Designing a minibinder against a ubiquinol-cytochrome c chaperone domain

The target is a ubiquinol-cytochrome c chaperone domain-containing protein from Pseudomonadota. Its site is a helical surface with both hydrophobic and charged side chains.

Target sequence: MRRLKKFFTPPADEAAAHSLYTALVTMSRRPALYTDGGVADTVDGRFDLIVLHLYLAIERLRREPADTPARRVETPLLEVFFADMDQALREMGVGDLSVGRRVHDMAGAFFGRIQAYEAALAAYDGGGGPGPLSDAIRRNLYRGEERAEAGRWMAPYILALRTALAAVPVKDLLAGRLPQA

Starting binder, 65 residues: MPEFFSEFVDILIRIIERGSSKAARIAIQVLRYMLQFLKDNSDLFDPDFPDDIIDRLERALRRFR

The predicted pose of the binder on its target:
């Protein structure tokens, strides 16, 4: 019987995921994030900004009903991101013996950031104020360094982008047409 | 939120089962971190909720030891 069916991502969903991911990478390379926003222009800082923008996109996609194009896109979006991150490790000259440790560290950094942003924005939405978001910024974008002036720029940036993404029609989101925020 | 993590687990398992070896390697490690997070923070969830997700995570990870 047809108990198992070969599963694949429809080409339209893969194309949308690629377009969205490309747009998120472009957003995370905006110079203001490294100047006014105070993120170090390093491999780590670029990773940290991509994860931030990826989280905000996932949050936006999940506002859509189950089993719609926006919800189907999250899987190939994360696939593209993970493949891109694995490729970045290889391009840095990481040897096979150390790649496992590097993948482990990157995975922990990724999950920790996703959890932190989800918790901080949920607290903000619940009326708890921006304190948890400020803490998440310091830990995850400044890697524990105190950058109070940059943090005063970054928190409004994140909240404004979140609001702007909420207003983007699904068709534009899936075409990679994102706001300037 | 339990819904956020439940959906995230579903997506990561799907990536592992059909994705490239590059994406799968990272997804497996993310699942390991999620499993530890759920175990360490079980008091944040309905007592019955984490057990189902933990079982799903443990089954998925067993395939990739």
């Amino acid at each position: 019987m047809r108990r198992l069916k070969k599963f694949f991502t429809p080409p339209a969903d893969e194309a949308a995921a690629h377009s969205l991911y490309t747009a998120l990478v472009t957003m995370s390379r905006r110079p203001a994030l490294y100047t006014d926003g105070g993120v170090a222009d390093t491999v780590d800082g670029r990773f940290d900004l991509i994860v931030l923008h990826l989280y905000l996109a996932i949050e936006r996609l999940r506002r859509e009903p189950a089993d719609t194009p926006a919800r189907r896109v999250e899987t190939p979006l994360l696939e593209v991101f993970f493949a891109d991150m694995d490729q970045a490790l290889r391009e840095m000259g990481v040897g096979d013996l150390s790649v496992g440790r590097r993948v482990h560290d990157m995975a922990g950094a990724f999950f920790g950031r996703i959890q932190a942003y989800e918790a901080a924005l949920a607290a903000y939405d619940g009326g708890g104020g921006p304190g948890p978001l400020s803490d998440a910024i310091r830990r995850n974008l400044y890697r524990g360094e105190e950058r109070a002036e940059a943090g005063r720029w970054m928190a409004p940036y994140i909240l404004a982008l979140r609001t702007a993404l909420a207003a983007v029609p699904v068709k534009d989101l899936l075409a990679g047409r994102l706001p300037q925020a | 939120m339990p819904e956020f993590f439940s959906e995230f687990v579903d997506i990561l398992i799907r990536i592992i089962e059909r994705g490239s070896s590059k994406a799968a390697r990272i997804a497996i490690q993310v699942l390991r971190y999620m499993l530890q997070f759920l175990k360490d923070n079980s008091d944040l969830f309905d007592p019955d909720f984490p057990d189902d997700i933990i079982d799903r995570l443990e089954r998925a990870l067993r395939r990739f030891r």

The binder meets the site with its first two helices. All structures and outcomes here are computed, and none is experimentally confirmed. Each mutant is built on and compared with the template, the best design so far. Every mutation is in the binder.

1. Take p.Glu7Ala + p.Arg18His. In helix 1, Glu7 forms salt bridges with target Arg62 and Arg71, while Arg18 reaches target Phe7, Thr9 and Glu79. This mutant's predicted affinity stays about level with the template, which is kept. Ala7 only grazes target Arg62, and His18 retains just target Phe7, suggesting that these salt bridges contribute little here.

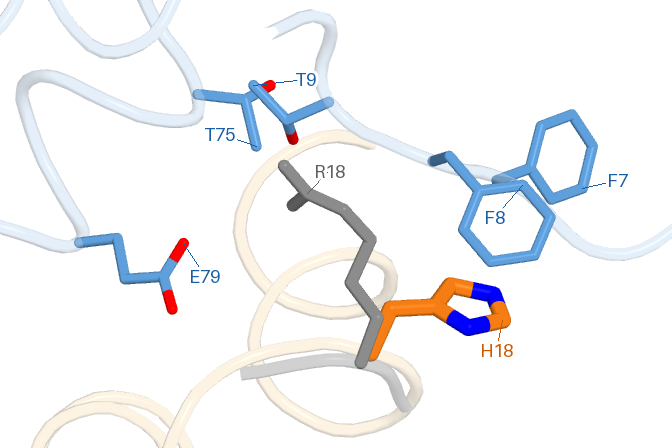
Position 18 in p.Arg18His, near target Phe7, Thr9 and Glu79, with the old side chain gray, the new one orange and target residues blue. Here and below, any dashes link polar atoms that lie close in one sampled model; a bond that most other predictions lack is treated as absent in the text.

2. Consider p.Met1Ser + p.Ser21Pro. Terminal Met1 rests against target Glu118, while Ser21, in helix 2, has no lasting target contact. The mutant's modelled association is favored, and it becomes the template. Ser1 makes a backbone hydrogen bond to target Glu118. Pro21 also lacks steady contact but may stiffen the start of its helix. Their contributions cannot be separated.

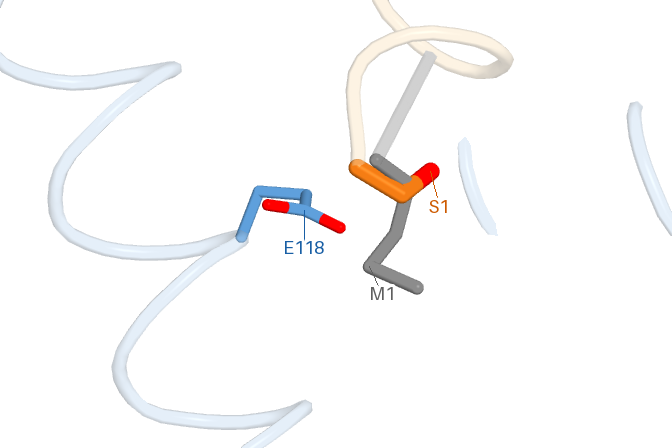
The p.Met1Ser mutation beside target Glu118.

3. In p.Phe4Tyr + p.Ile11Lys, both positions belong to helix 1. Phe4 lies against target Tyr55, Ile58, Arg62 and Glu118, and Ile11 against target Glu74 and Thr75. The change sharply decreases predicted affinity and is discarded. Tyr4 trades target Ile58 for Ile114, and Lys11 keeps the same neighbors, so contacts explain little. Burying a hydroxyl or a charge may be costly.

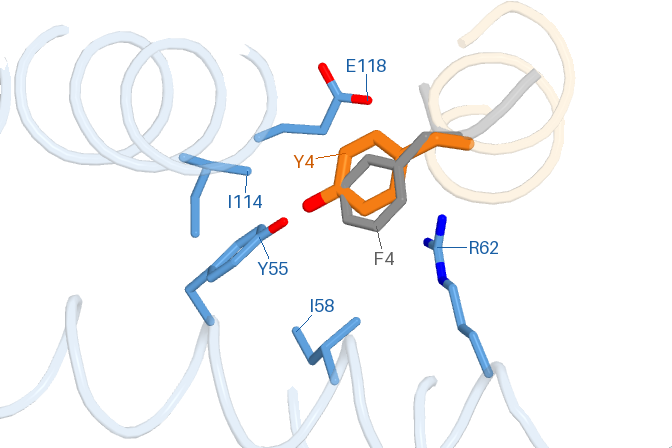
The p.Phe4Tyr mutation among target Tyr55, Ile58, Arg62, Ile114 and Glu118.

4. Next is p.Glu7Asn + p.Lys22Tyr. Glu7 pairs with target Arg62 and Arg71, while Lys22, in helix 2, touches target Ala83 and Asp86 and hydrogen-bonds to target Gln87. Introducing the pair greatly lowers computed affinity, so the template stands. Asn7 hardly reaches the arginines, and Tyr22 keeps only target Asp86. Since Ala7 is tolerated in mutant 1, suspicion leans toward Tyr22, though asparagine may also weaken helix 1.

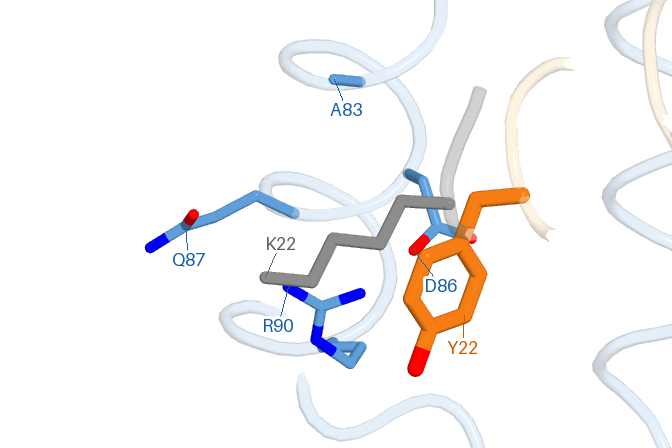
The p.Lys22Tyr mutation with target Ala83, Asp86, Gln87 and Arg90.

5. Take p.Arg18Ala + p.Gln29Lys. Arg18 now contacts target Lys6 and Phe7, hydrogen-bonding to the latter's backbone. Gln29, in helix 2, touches target Val103 and His104. Predicted affinity sinks below that of the template, which remains. Ala18 keeps only target Phe7, and Lys29 only target Val103. His18 is tolerated despite similarly reduced contacts, so losing target His104 may matter more, although neither mutation is isolated.

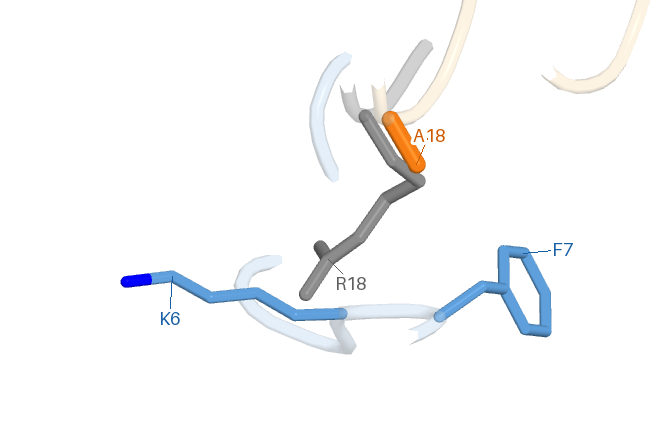
The p.Arg18Ala mutation near target Lys6 and Phe7.

6. Both p.Ala23Val + p.Tyr33His fall in helix 2. Ala23 touches target Glu79 and Ala83, and Tyr33 covers target Ala107, Gly108 and Phe111. Association is predicted to be favored over the template, and both mutations carry forward. Val23 additionally reaches target Phe82. His33 keeps the tyrosine's neighbors and hydrogen-bonds to the backbone of target His104 and Gly108. Fuller hydrophobic packing, a smaller ring suited to exposed backbone, or both could account for the gain.

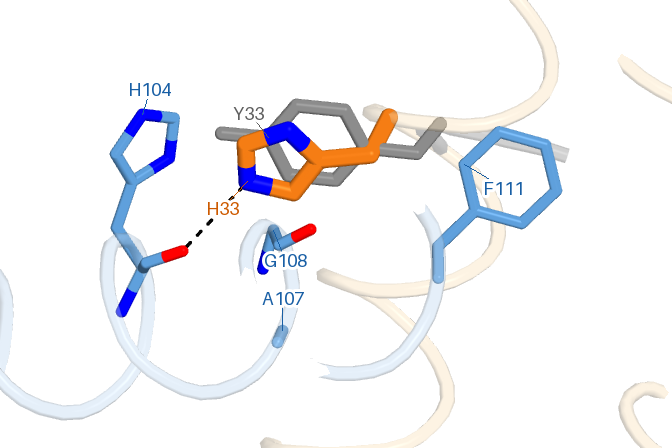
The p.Tyr33His mutation with target His104, Ala107, Gly108 and Phe111.

7. Consider p.Phe8Leu + p.Ile11Thr, in helix 1. Phe8 sits against target Leu78, Phe110 and Ile114, and Ile11 against target Glu74 and Thr75. The change increases predicted affinity, giving a new template. Leu8 lies against target Phe111 and Ile114, while Thr11 keeps its neighbors and hydrogen-bonds to target Glu74. A compact hydroxyl-bearing residue plausibly fits this polar spot better than isoleucine or the long lysine of mutant 3, but Leu8 may share the credit.

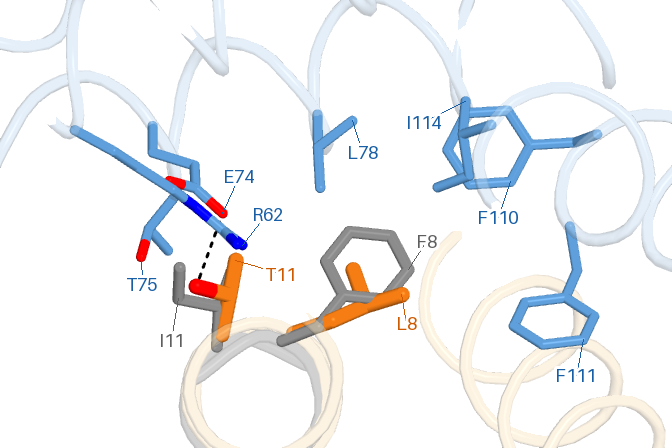
The p.Phe8Leu + p.Ile11Thr pair with target Arg62, Glu74, Thr75, Leu78, Phe110, Phe111 and Ile114.

8. Next is p.Lys22Arg + p.Gln29Asn. Lys22 touches target Asp86 and the like-charged target Arg90. Gln29 contacts target Val103 and hydrogen-bonds to target His104. Introducing the pair leaves computed affinity essentially unchanged, and neither is adopted. Arg22 gains a salt bridge to target Asp86 but remains near target Arg90. Asn29 keeps both neighbors without the hydrogen bond. These effects may be small or may cancel.

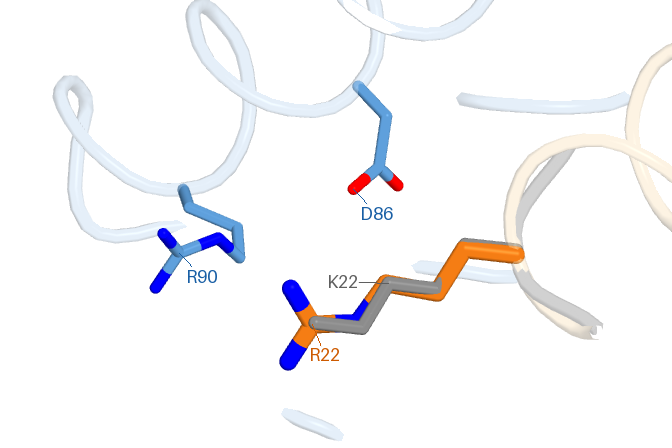
The p.Lys22Arg mutation beside target Asp86 and Arg90.

9. Take p.Arg14Glu + p.Lys22Arg. Arg14, in helix 1, hydrogen-bonds to target Thr75, and Lys22 lies by target Asp86 and Arg90. Predicted affinity falls far below the template's, and the mutant is dropped. The binder's Glu14 still bonds to target Thr75, and Arg22 keeps its neighbors, but binder Arg18 loses its packing against target Glu79. Because Arg22 is tolerated in mutant 8, the likelier cause is added negative charge near an acidic patch.

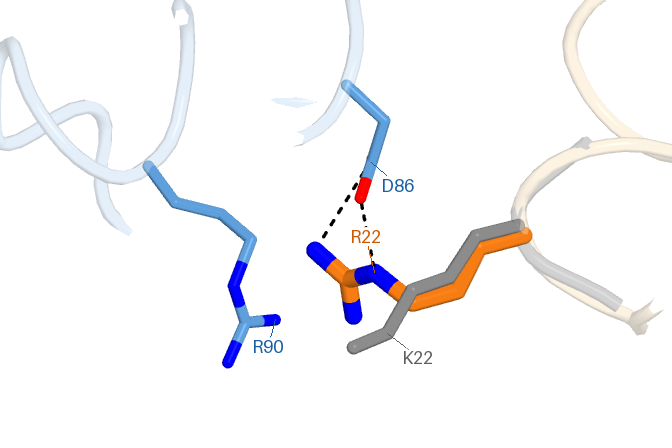
Position 22 in p.Lys22Arg, with target Asp86 and Arg90.

10. Both p.Met34Val + p.Phe37Leu lie in helix 2. Met34 and Phe37 press against target Phe111, and Phe37 also meets target Gln115. Modelled association is strongly disfavored, so the template is retained. Both replacements still touch target Phe111, but Leu37 misses target Gln115, and binder Leu8 loses target Ile114. The smaller side chains probably cover this hydrophobic patch less well.

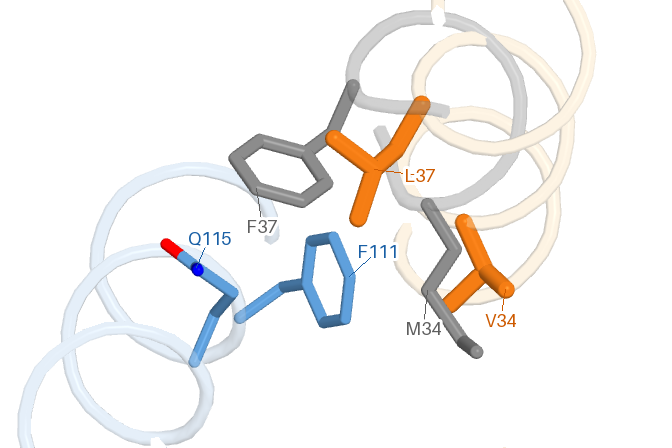
The p.Met34Val + p.Phe37Leu pair with target Phe111 and Gln115.

11. Consider p.Leu12Met + p.Ile15Phe, in helix 1. Both original residues touch target Phe82, and Ile15 also meets target Leu78 and Glu79. The change greatly decreases expected affinity and is not kept. The replacements preserve those contacts, with Phe15 adding target Thr75. However, binder Thr11 loses target Glu74, and binder Leu8 loses target Ile114. Extra bulk may be levering the helix out of position.

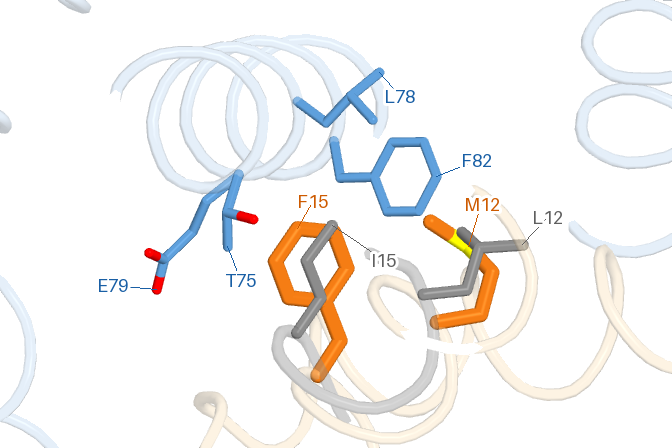
The p.Leu12Met + p.Ile15Phe pair with target Thr75, Leu78, Glu79 and Phe82.

12. Next is p.Gln29Asn + p.Asp43Gly. Gln29 contacts target Val103 and His104, whereas Asp43, in helix 2, has no stable target partner. Introducing them leaves predicted affinity about the same, and the template stays. Asn29 touches only target Val103, and Gly43 gains no partner. Contact between position 29 and target His104 thus seems dispensable, so the decline in mutant 5 more likely reflects lysine's charge or Ala18.

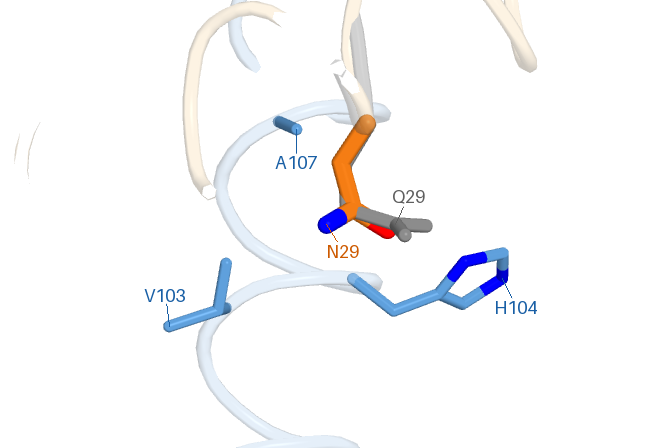
The p.Gln29Asn mutation with target Val103, His104 and Ala107.

13. Take p.Arg14Asn + p.Val30Leu. Arg14 hydrogen-bonds to target Thr75, while Val30, in helix 2, nestles among target Phe82, Ala107 and Phe110. The mutant's computed affinity drops below the template's, and it is set aside. Asn14 scarcely reaches target Thr75. Leu30 adds target Phe111, but binder residues 5, 8 and 27 lose contacts. Crowding at position 30 is plausible, as is a cost of removing the positive charge at 14, consistent with mutant 9.

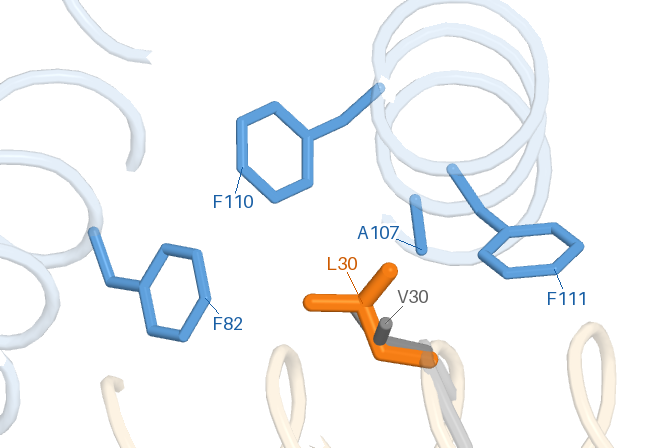
The p.Val30Leu mutation among target Phe82, Ala107, Phe110 and Phe111.

14. Consider p.Phe5Leu + p.Lys22Arg. Phe5, in helix 1, touches target Phe111 and Gln115, and Lys22 adjoins target Asp86 and Arg90. Predicted association is on par with the template, which is kept. Leu5 holds only target Phe111, and Arg22 has the lysine's neighbors. Position 5 apparently does not require an aromatic ring.

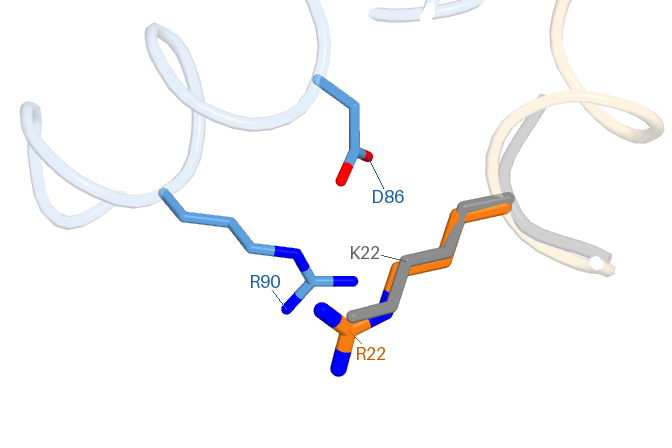
Target Asp86 and Arg90 around the p.Lys22Arg mutation.

15. Next is p.Phe4Leu + p.Phe37Leu. Phe4 contacts target Ile114, Gln115 and Glu118 and makes a backbone hydrogen bond to target Arg62. Phe37 meets target Phe111 and Gln115. The change sharply decreases modelled affinity and is discarded. Both leucines miss target Gln115, and Leu4 loses the hydrogen bond. Leu37 also occurs in mutant 10, suggesting that the ring at 37 matters, though Leu4 may contribute.

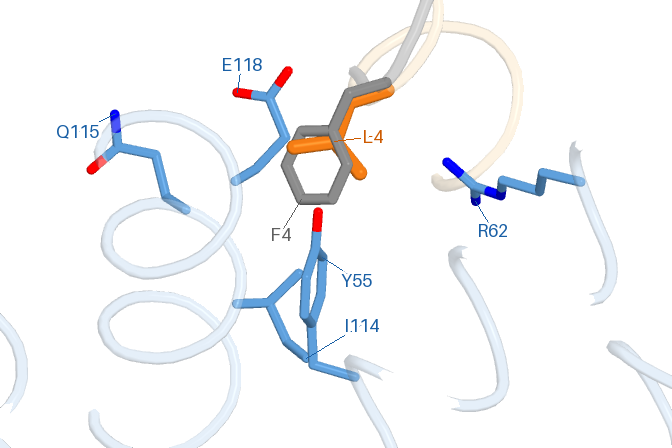
The p.Phe4Leu mutation with target Tyr55, Arg62, Ile114, Gln115 and Glu118.

16. Take p.Gln29Asn + p.Leu57Ile. Gln29 touches target Val103 and hydrogen-bonds to target His104, while Leu57, in helix 3, has no persistent target contact. Introducing the pair leaves expected affinity about unchanged, so the template stands. Asn29 keeps both neighbors without the bond, and Ile57 gains no contact. Again, that hydrogen bond appears optional.

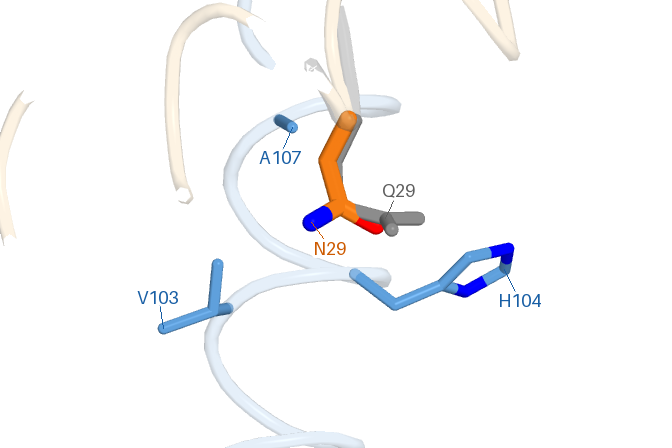
Target Val103, His104 and Ala107 around the p.Gln29Asn mutation.

The best design overall is mutant 7, carrying p.Met1Ser + p.Phe8Leu + p.Ile11Thr + p.Ser21Pro + p.Ala23Val + p.Tyr33His. It is predicted to bind far better than the starting binder, with a confidently modelled interface.

Final sequence: SPEFFSELVDTLIRIIERGSPKVARIAIQVLRHMLQFLKDNSDLFDPDFPDDIIDRLERALRRFR

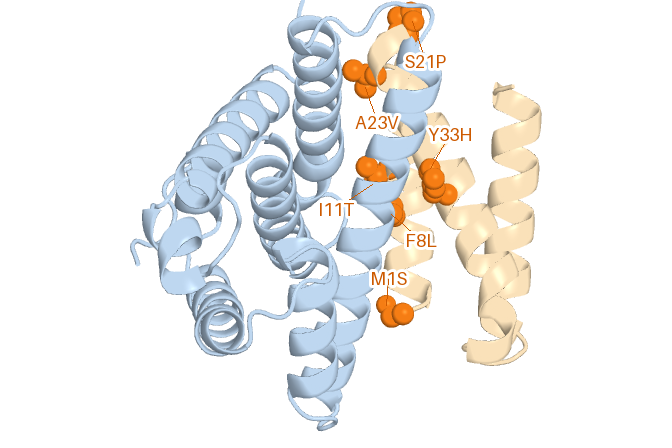
The whole final complex, with the target pale blue, the binder pale orange and side chains that differ from the start as orange spheres.

The predictions favor a closely fitted hydrophobic center. Binder Leu12, Ile15, Val23, Ile26, Ala27 and Val30 surround target Phe82, while binder Phe5, Leu8, Met34 and Phe37 cover target Phe111. Phenylalanine appears preferable at binder positions 4 and 37, whereas leucine suffices at 5 and 8.

Around this center, the models favor compact hydrogen-bonding residues: binder Ser1 at target Glu118, binder Thr11 at target Glu74, and binder His33 against the backbone of target His104 and Gly108. They also favor arginine at binder position 14 and accept lysine or arginine at 22 and glutamine or asparagine at 29.

Because the mutations come in pairs, individual preferences remain inferences. The predictions argue against extra bulk at binder positions 12, 15 and 30, smaller residues at 34 and 37, tyrosine at 4 or 22, lysine at 11 or 29, and negative charge at 14.